# An antibody against a ricin-type domain, side chain by side chain

The target was a RICIN domain-containing protein from Streptomyces fuscigenes, or possibly one domain of it.

Target sequence: MSGSPQALGHILPAGTDSGAPATSAARRPGSPAQKQPAPRPGSRESTGKITGPGNVHMCLGAVGTGDQAPAGTAVELLHCSHSERLQWTMRADHTVRALGKCLDVVGAGLENNSKLQLSTCAGTDGERWAPTPDGSLQNPRSRRCLDDPAAATDIGTRVQIYDCNGLYTQHWSTPRIP

The site was made mostly of loops, including Gly54 to Val56, Pro133 and Asp134, and the stretch from Asp163 to His171. The binder was an antibody Fv with a heavy chain (HC) and a light chain (LC).

Starting design: VH: QVQLTESGPGLVAPSQSLSITCTVSGFSLTDYNVHWVRQPPGKGLEWLVVILSDGKKYYNSALKSRLSISKDNSKSQVFLKMNSLQTDDTAMYYCARLPPFDYWGQGTTLTVSS VL: DIELTQSPATLSVTPGDSVSLSCRASQSVYRGLHWYQQKSHESPRLLIKYATTLESGIPSRFSGSGSGTDFTLSINSVETEDFGMYFCQQNLGYPLTFGGGTKLEIK

The two are predicted to dock like this:
Amino acid sequence: MSGSPQALGHILPAGTDSGAPATSAARRPGSPAQKQPAPRPGSRESTGKITGPGNVHMCLGAVGTGDQAPAGTAVELLHCSHSERLQWTMRADHTVRALGKCLDVVGAGLENNSKLQLSTCAGTDGERWAPTPDGSLQNPRSRRCLDDPAAATDIGTRVQIYDCNGLYTQHWSTPRIP
Amino acid sequence: QVQLTESGPGLVAPSQSLSITCTVSGFSLTDYNVHWVRQPPGKGLEWLVVILSDGKKYYNSALKSRLSISKDNSKSQVFLKMNSLQTDDTAMYYCARLPPFDYWGQGTTLTVSS
Amino acid sequence: DIELTQSPATLSVTPGDSVSLSCRASQSVYRGLHWYQQKSHESPRLLIKYATTLESGIPSRFSGSGSGTDFTLSINSVETEDFGMYFCQQNLGYPLTFGGGTKLEIK
Repeated sequence: MSGSPQALGHILPAGTDSGAPATSAARRPGSPAQKQPAPRPGSRESTGKITGPGNVHMCLGAVGTGDQAPAGTAVELLHCSHSERLQWTMRADHTVRALGKCLDVVGAGLENNSKLQLSTCAGTDGERWAPTPDGSLQNPRSRRCLDDPAAATDIGTRVQIYDCNGLYTQHWSTPRIP
Repeated sequence: QVQLTESGPGLVAPSQSLSITCTVSGFSLTDYNVHWVRQPPGKGLEWLVVILSDGKKYYNSALKSRLSISKDNSKSQVFLKMNSLQTDDTAMYYCARLPPFDYWGQGTTLTVSS
Repeated sequence: DIELTQSPATLSVTPGDSVSLSCRASQSVYRGLHWYQQKSHESPRLLIKYATTLESGIPSRFSGSGSGTDFTLSINSVETEDFGMYFCQQNLGYPLTFGGGTKLEIK
């Protein structure tokens, strides 16, 4: 099943310019699983499901079973459940992690429709995702956003990067601490 | 407090240009998308244009030849310009953030009349 | 363009009635549909986002249902403060579009 881009024909490559690049400082977590100290302002970690686009019935997940996932594991929209494969940690270093691995673009891709996988966390900009208040997750290296290519509720949809456009297909609900 | 406030000329003659400003507070234009929506008297809502937080823009294709949008992030202002005004451009003009549009300005009325 | 058709155009009710307002899309918008209330001389107010999610601060008598092409806004036991216009809006594709509105008025 290929994830063809389903940007509707009304999404125009406008005469917009891309803003200046933003580079986040990388941070490596080395702490064991323990009760964390009170988070610093603007420096929070949270774990939970990533649902979307814009609904609580579809969860971003690492394909497969069990509590381990090799590097290269595909990331798809799956039925929400209590599985650890649906648990994502939003890290202060801007990585988004499941099963100890980082959400990343297959093959270091930069182009629209590049698919996502879990990768061994290496501290590169390809593993970083900047959340925005509208629910978008921007990948600074590609300057593209996490995207649901089918605008779909279809289980098994491979998620991708696509030009950031502010549309429903790029609106995700991510975990946060109240 | 999240707030959007529109300001504009009120009355404009046909064939002139509209310039209206949306001033925002309580959030940054580098974090939120801002849209313009209009409502002719007694009618429904018509989406016009968006400027995304990163500066990308998308236009209602029916009006694209007459619209432009820009912003000044440091002043927290978004600017709408519409050229070649006609009487059927008479409407309330709103700015709103995101969608779903969780905050709207109170609107500014434009009347296009000779 | 994705057209949103709201029906009925006008709904006349007595306070205490329960009502349903329809919005139909010309093509699937999945769950990318939102509902707004607009009272006379006021800006629109977000009620329901993503077809079914109640916005914070909105009374629980409001609810939304549907996905794809057929959507419903329900008001259980209408109160006098609920009279006004109701619009649906999609953000699946540009141009973003609104329905024509349903006027909820006192009978």

Numbering runs sequentially along each chain. Binder residues are marked HC or LC, and unmarked residues are the target's. All structures and binding effects here came from computation, not experiment.

## CDR-L3 and CDR-H2

The first mutant carried LC L92P, replacing a leucine that only brushed Ala151, Leu167, Tyr168 and Thr169. Its affinity was estimated to be far lower than that of the starting design, and no reliable pose emerged. Proline restricts the backbone, so it may have distorted the loop that held LC Asn91 and LC Tyr94 against the target.

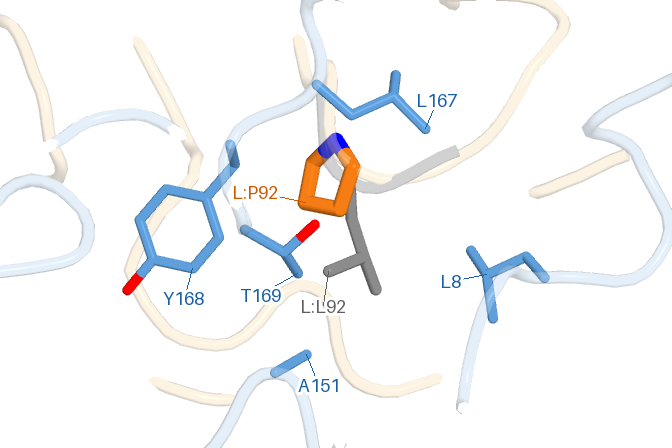
LC L92P near Ala151, Leu167, Tyr168 and Thr169, with the old side chain gray, the new one orange and target residues blue. Only one of the repeated predictions is pictured each time, with dashes for its possible hydrogen bonds; the description keeps to bonds found in a majority of the models.

HC S53F replaced a serine that had no steady contact with the target. Bearing this replacement, the binder was predicted to bind more strongly, and it became the running best. The phenylalanine lay against Thr132, Gln138 and Cys164, while HC Leu52 also reached Cys164. The ring probably covered surface that serine was too short to reach.

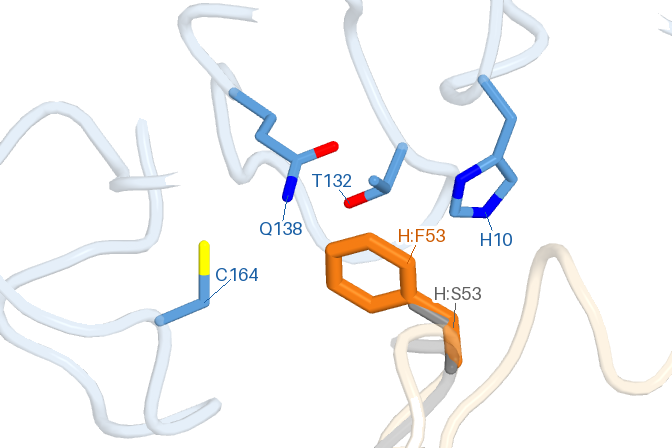
HC S53F beside Thr132, Gln138 and Cys164.

## The contacts with Asn165 and Tyr168

The next mutant paired HC Y58Q with LC R31S. HC Tyr58 had rested on Asn165 and hydrogen-bonded to the Cys164 backbone. LC Arg31 had packed against Gly54 and Tyr168, with hydrogen bonds to both. The predicted hold on the target was looser. The glutamine found no steady partner, the serine kept only the Tyr168 packing, and HC Leu52 and HC Phe53 lost contact with Cys164 and Thr132, respectively. Either shorter side chain could have been responsible.

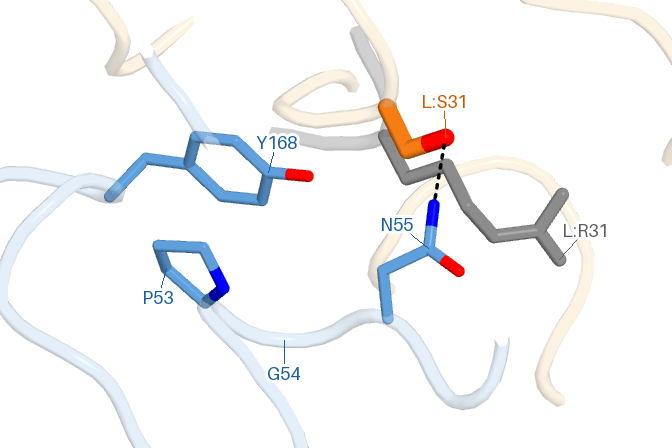
LC R31S among Pro53, Gly54, Asn55 and Tyr168.

HC Y58L replaced the same tyrosine, this time alongside LC L96F, where leucine had grazed Leu167. This mutant was computed to bind far less strongly than the running best. In a shifted pose, LC Phe96 met Leu167 and HC Lys56 formed a salt bridge with Asp163, but HC Leu58 hardly reached Asn165 and LC Arg31 stopped packing against Tyr168. Losing the tyrosine's ring and hydroxyl was a plausible cost, though the bulkier LC Phe96 may have contributed.

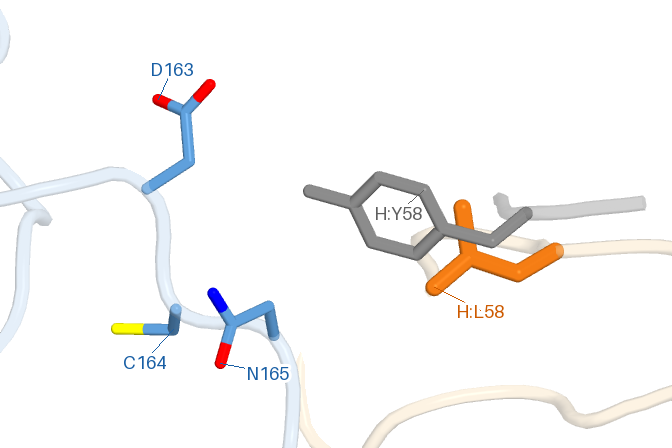
HC Y58L beside Asp163, Cys164 and Asn165.

LC G32A added a methyl group where glycine had only skimmed Tyr168. Estimated affinity stayed close to that of the running best, which was retained. The alanine touched Tyr168 more fully and HC Asp54 gained a hydrogen bond to Gln138, apparently adding little.

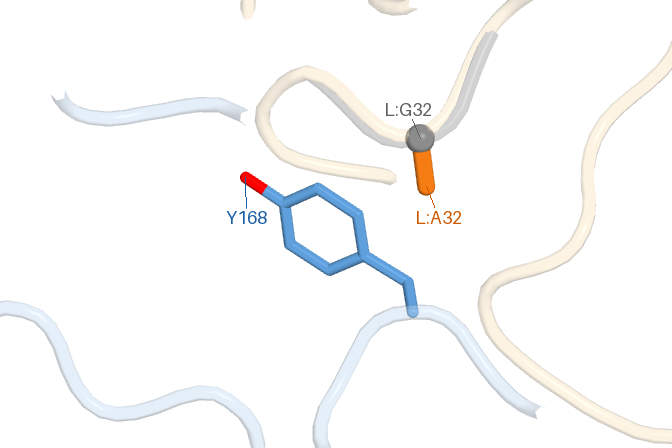
LC G32A next to Tyr168.

## The surface from Thr132 to Gln138

HC F53S removed the ring lying on Thr132, Gln138 and Cys164, while HC L98I altered a leucine resting on Asp134. With both replacements, the binder was predicted to bind less strongly. Isoleucine kept the Asp134 contact, but serine had no steady partner, and HC Leu52 and HC Tyr58 both lost hold of Cys164. Undoing the earlier gain could explain this, leaving the isoleucine's own effect unknown.

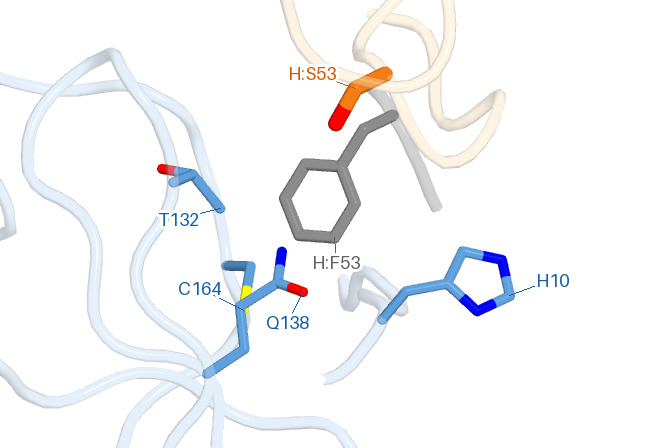
HC F53S near Thr132, Gln138 and Cys164.

HC F53Y gave that same ring a hydroxyl. The modelled hold was looser. Tyrosine kept the contact with Thr132 but lost Gln138 and Cys164, suggesting that its polar tip kept the ring from settling as phenylalanine had.

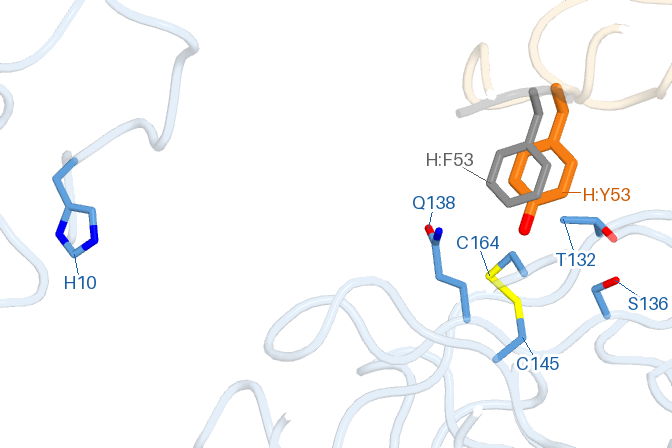
HC F53Y with Thr132, Ser136, Gln138 and Cys164.

## Around Pro133, Tyr168 and His171

HC Y32L and LC Y50I replaced two tyrosines together. HC Tyr32 had leaned on Pro133, while LC Tyr50 had touched Pro53 and Tyr168 and hydrogen-bonded to His171. Predicted binding was far weaker than for the running best, with no dependable pose. Aliphatic side chains offer neither a flat ring nor a hydroxyl, but the loss could not be assigned to one position.

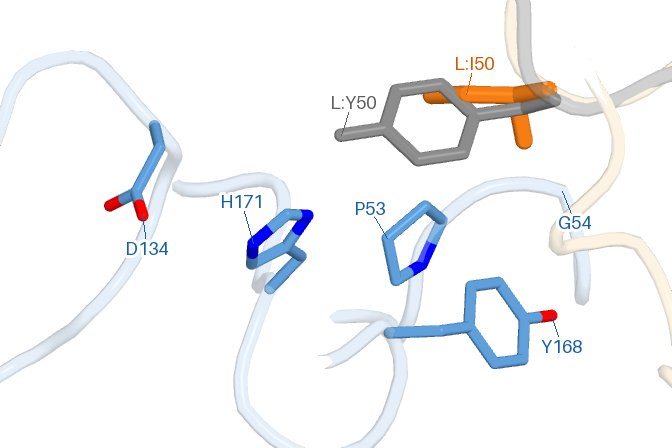
LC Y50I near Pro53, Gly54, Tyr168 and His171.

LC N91D changed an asparagine that shared a backbone-to-backbone hydrogen bond with Tyr168. The mutant's estimated affinity was about that of the running best, and it was set aside. Aspartate kept the bond and packed against Tyr168, while HC Asp54 reached Gln138 and LC Arg31 reached Asn55. Its near-identical shape probably made the charge tolerable.

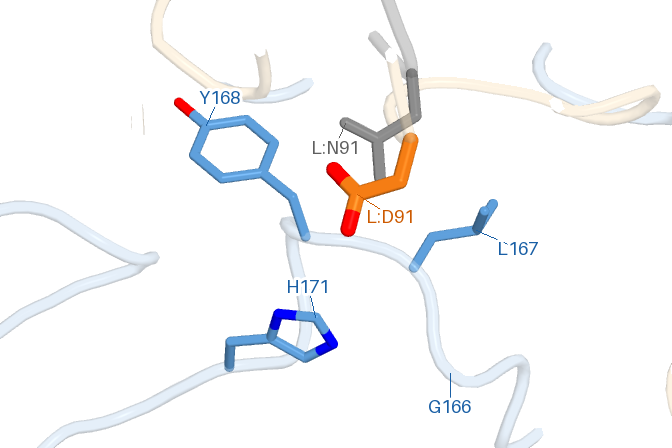
LC N91D beside Gly166, Leu167, Tyr168 and His171.

HC P99T replaced a CDR-H3 proline in marginal contact with Asp134, Gly166 and His171. Bearing it, the binder was expected to bind more strongly, and this became the running best. The pose shifted, yet threonine only brushed Gly166 and His171, so its contacts did not explain the gain. A less constrained loop may have helped.

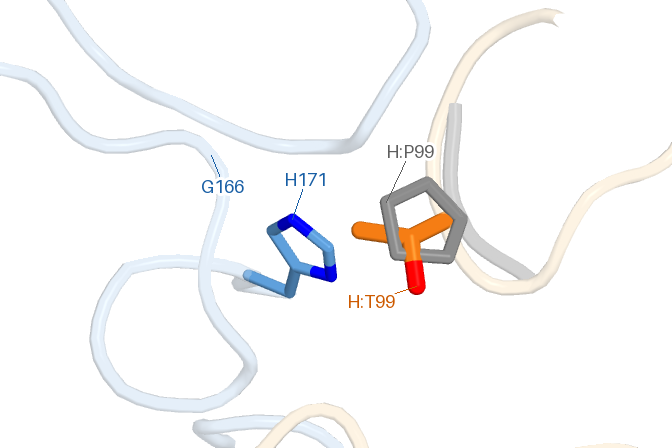
HC P99T near Gly166 and His171.

LC G32A was then tried on this new background, where the glycine still only skimmed Tyr168. The computed hold was neither tighter nor looser. Alanine again settled against the ring, now in a shifted pose, and the seemingly harmless methyl was not kept.

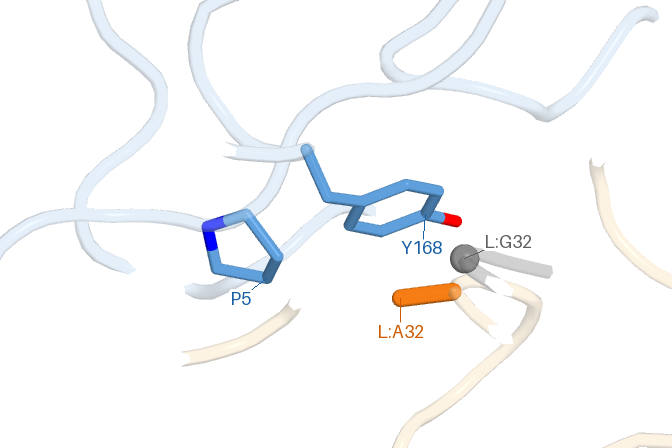
LC G32A with Pro5 and Tyr168.

HC L98Y put an aromatic ring in place of the leucine on Asp134. This mutant was predicted to bind far less strongly than the running best. Tyrosine kept that contact, added a hydrogen bond to the Asp134 backbone and touched His171, but the pose moved. The added contacts did not account for the loss; the ring may have been too bulky.

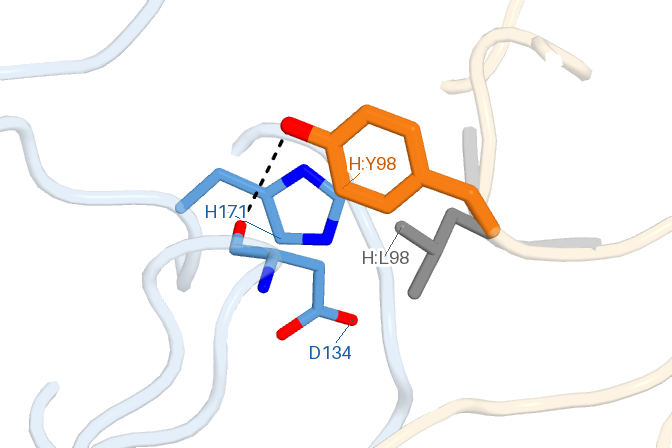
HC L98Y with Asp134 and His171.

LC N91Y enlarged the asparagine, which now packed against Tyr168 as well as bonding to its backbone. Affinity was estimated to fall far below that of the running best. The tyrosine kept both contacts and reached His171, but the binder shifted. HC Leu98 left Asp134, LC Tyr30 left Tyr168, and LC Arg31 lost its backbone hydrogen bond to Tyr168. The ring probably displaced its neighbors.

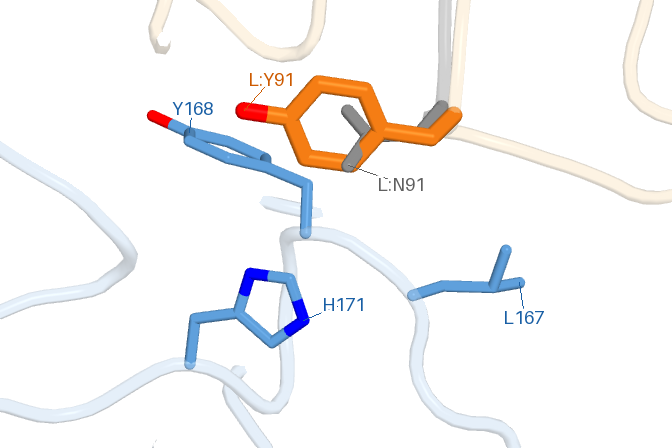
LC N91Y among Leu167, Tyr168 and His171.

LC N91E replaced the same asparagine at Tyr168 with a longer, acidic side chain. With it, the binder was modelled to bind less strongly. Glutamate touched Leu167 and Tyr168 and bonded to the Tyr168 backbone, but the backbone-to-backbone pairing was gone. As the pose moved, HC Thr99 gained a hydrogen bond to Gly166 and LC Tyr30 left Tyr168. Since aspartate had been tolerated, length seemed a likelier problem than charge.

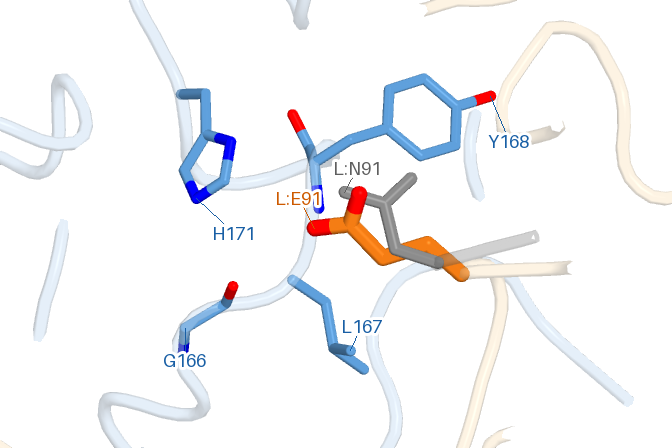
LC N91E beside Gly166, Leu167, Tyr168 and His171.

## CDR-H1, CDR-H2 and CDR-L3

HC D31V exchanged an aspartate lying against Pro133 for a hydrophobic residue. The predicted hold was essentially unchanged, so the running best stood. Valine kept the contact and, in a shifted pose, HC Leu98 also met Pro133, while HC Asn33 lost its hydrogen bond to Asp134. These changes may have cancelled out.

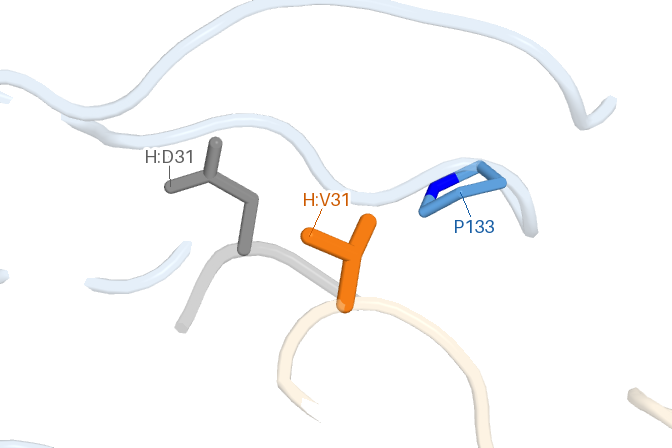
HC D31V against Pro133.

HC F53E put a carboxylate where the ring had covered Thr132, Gln138 and Cys164. The mutant was computed to bind far less strongly than the running best, and no credible pose was found. A charge probably suited this uncharged patch poorly, since stripping water from a carboxylate is costly.

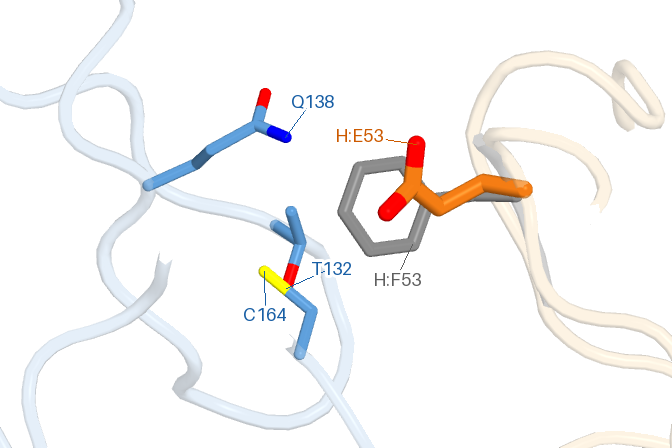
HC F53E near Thr132, Gln138 and Cys164.

LC L92I and LC G93E changed adjacent residues, a leucine now resting on Tyr168 and a glycine grazing Leu167. This mutant's affinity was estimated to be higher than that of the running best, and both replacements were kept. The pose shifted, but isoleucine still lay on Tyr168 and glutamate scarcely met Leu167, so the contacts offered no explanation. Either replacement might have steadied the loop.

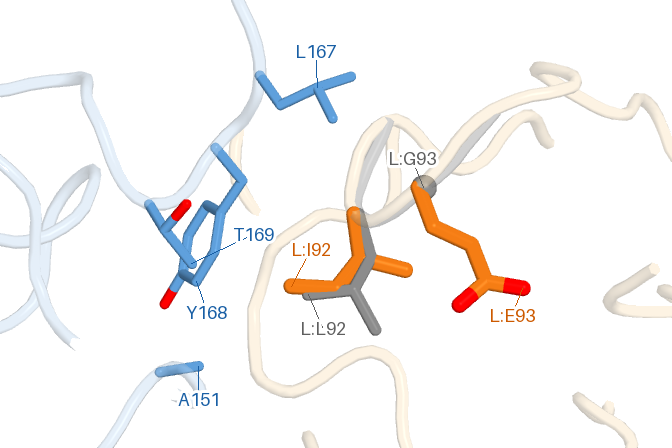
LC L92I and LC G93E near Ala151, Leu167, Tyr168 and Thr169.

## What the target wants from a binder

The best design overall carried HC S53F, HC P99T, LC L92I and LC G93E. It was predicted to bind far better than the start, with a confidently modelled interface.

Final design: VH: QVQLTESGPGLVAPSQSLSITCTVSGFSLTDYNVHWVRQPPGKGLEWLVVILFDGKKYYNSALKSRLSISKDNSKSQVFLKMNSLQTDDTAMYYCARLTPFDYWGQGTTLTVSS VL: DIELTQSPATLSVTPGDSVSLSCRASQSVYRGLHWYQQKSHESPRLLIKYATTLESGIPSRFSGSGSGTDFTLSINSVETEDFGMYFCQQNIEYPLTFGGGTKLEIK

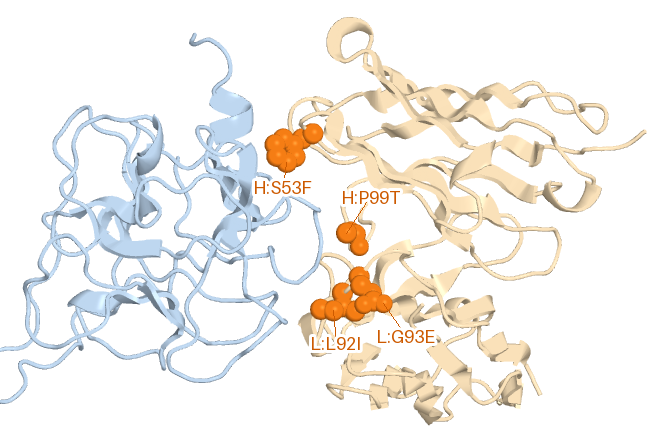
The whole complex, with the target pale blue, the binder pale orange and side chains that differ from the start as orange spheres.

The predictions favored a light chain gathered around Tyr168, using LC Tyr30, Arg31, Tyr50, Asn91 and Ile92, with further hydrogen bonds to Asn55 and His171. LC position 91 called for a compact asparagine or aspartate that preserved the backbone pairing. LC Ile92 and LC Glu93 were favored as a pair.

On the heavy chain, the predictions favored phenylalanine at position 53 over Thr132 and Gln138, leucine at 98 against Asp134, and threonine over proline at 99. Keeping HC Tyr32, HC Tyr58, LC Arg31 and LC Tyr50 looked prudent, although each was only replaced alongside another residue. HC position 31 and LC position 32 tolerated the small changes tried.

The replacements to avoid, by these predictions, were proline at LC 92, longer side chains at LC 91, tyrosine at HC 98, and a polar or charged group at HC 53. Extra contacts often brought no predicted gain, especially when a larger side chain disturbed those already in place.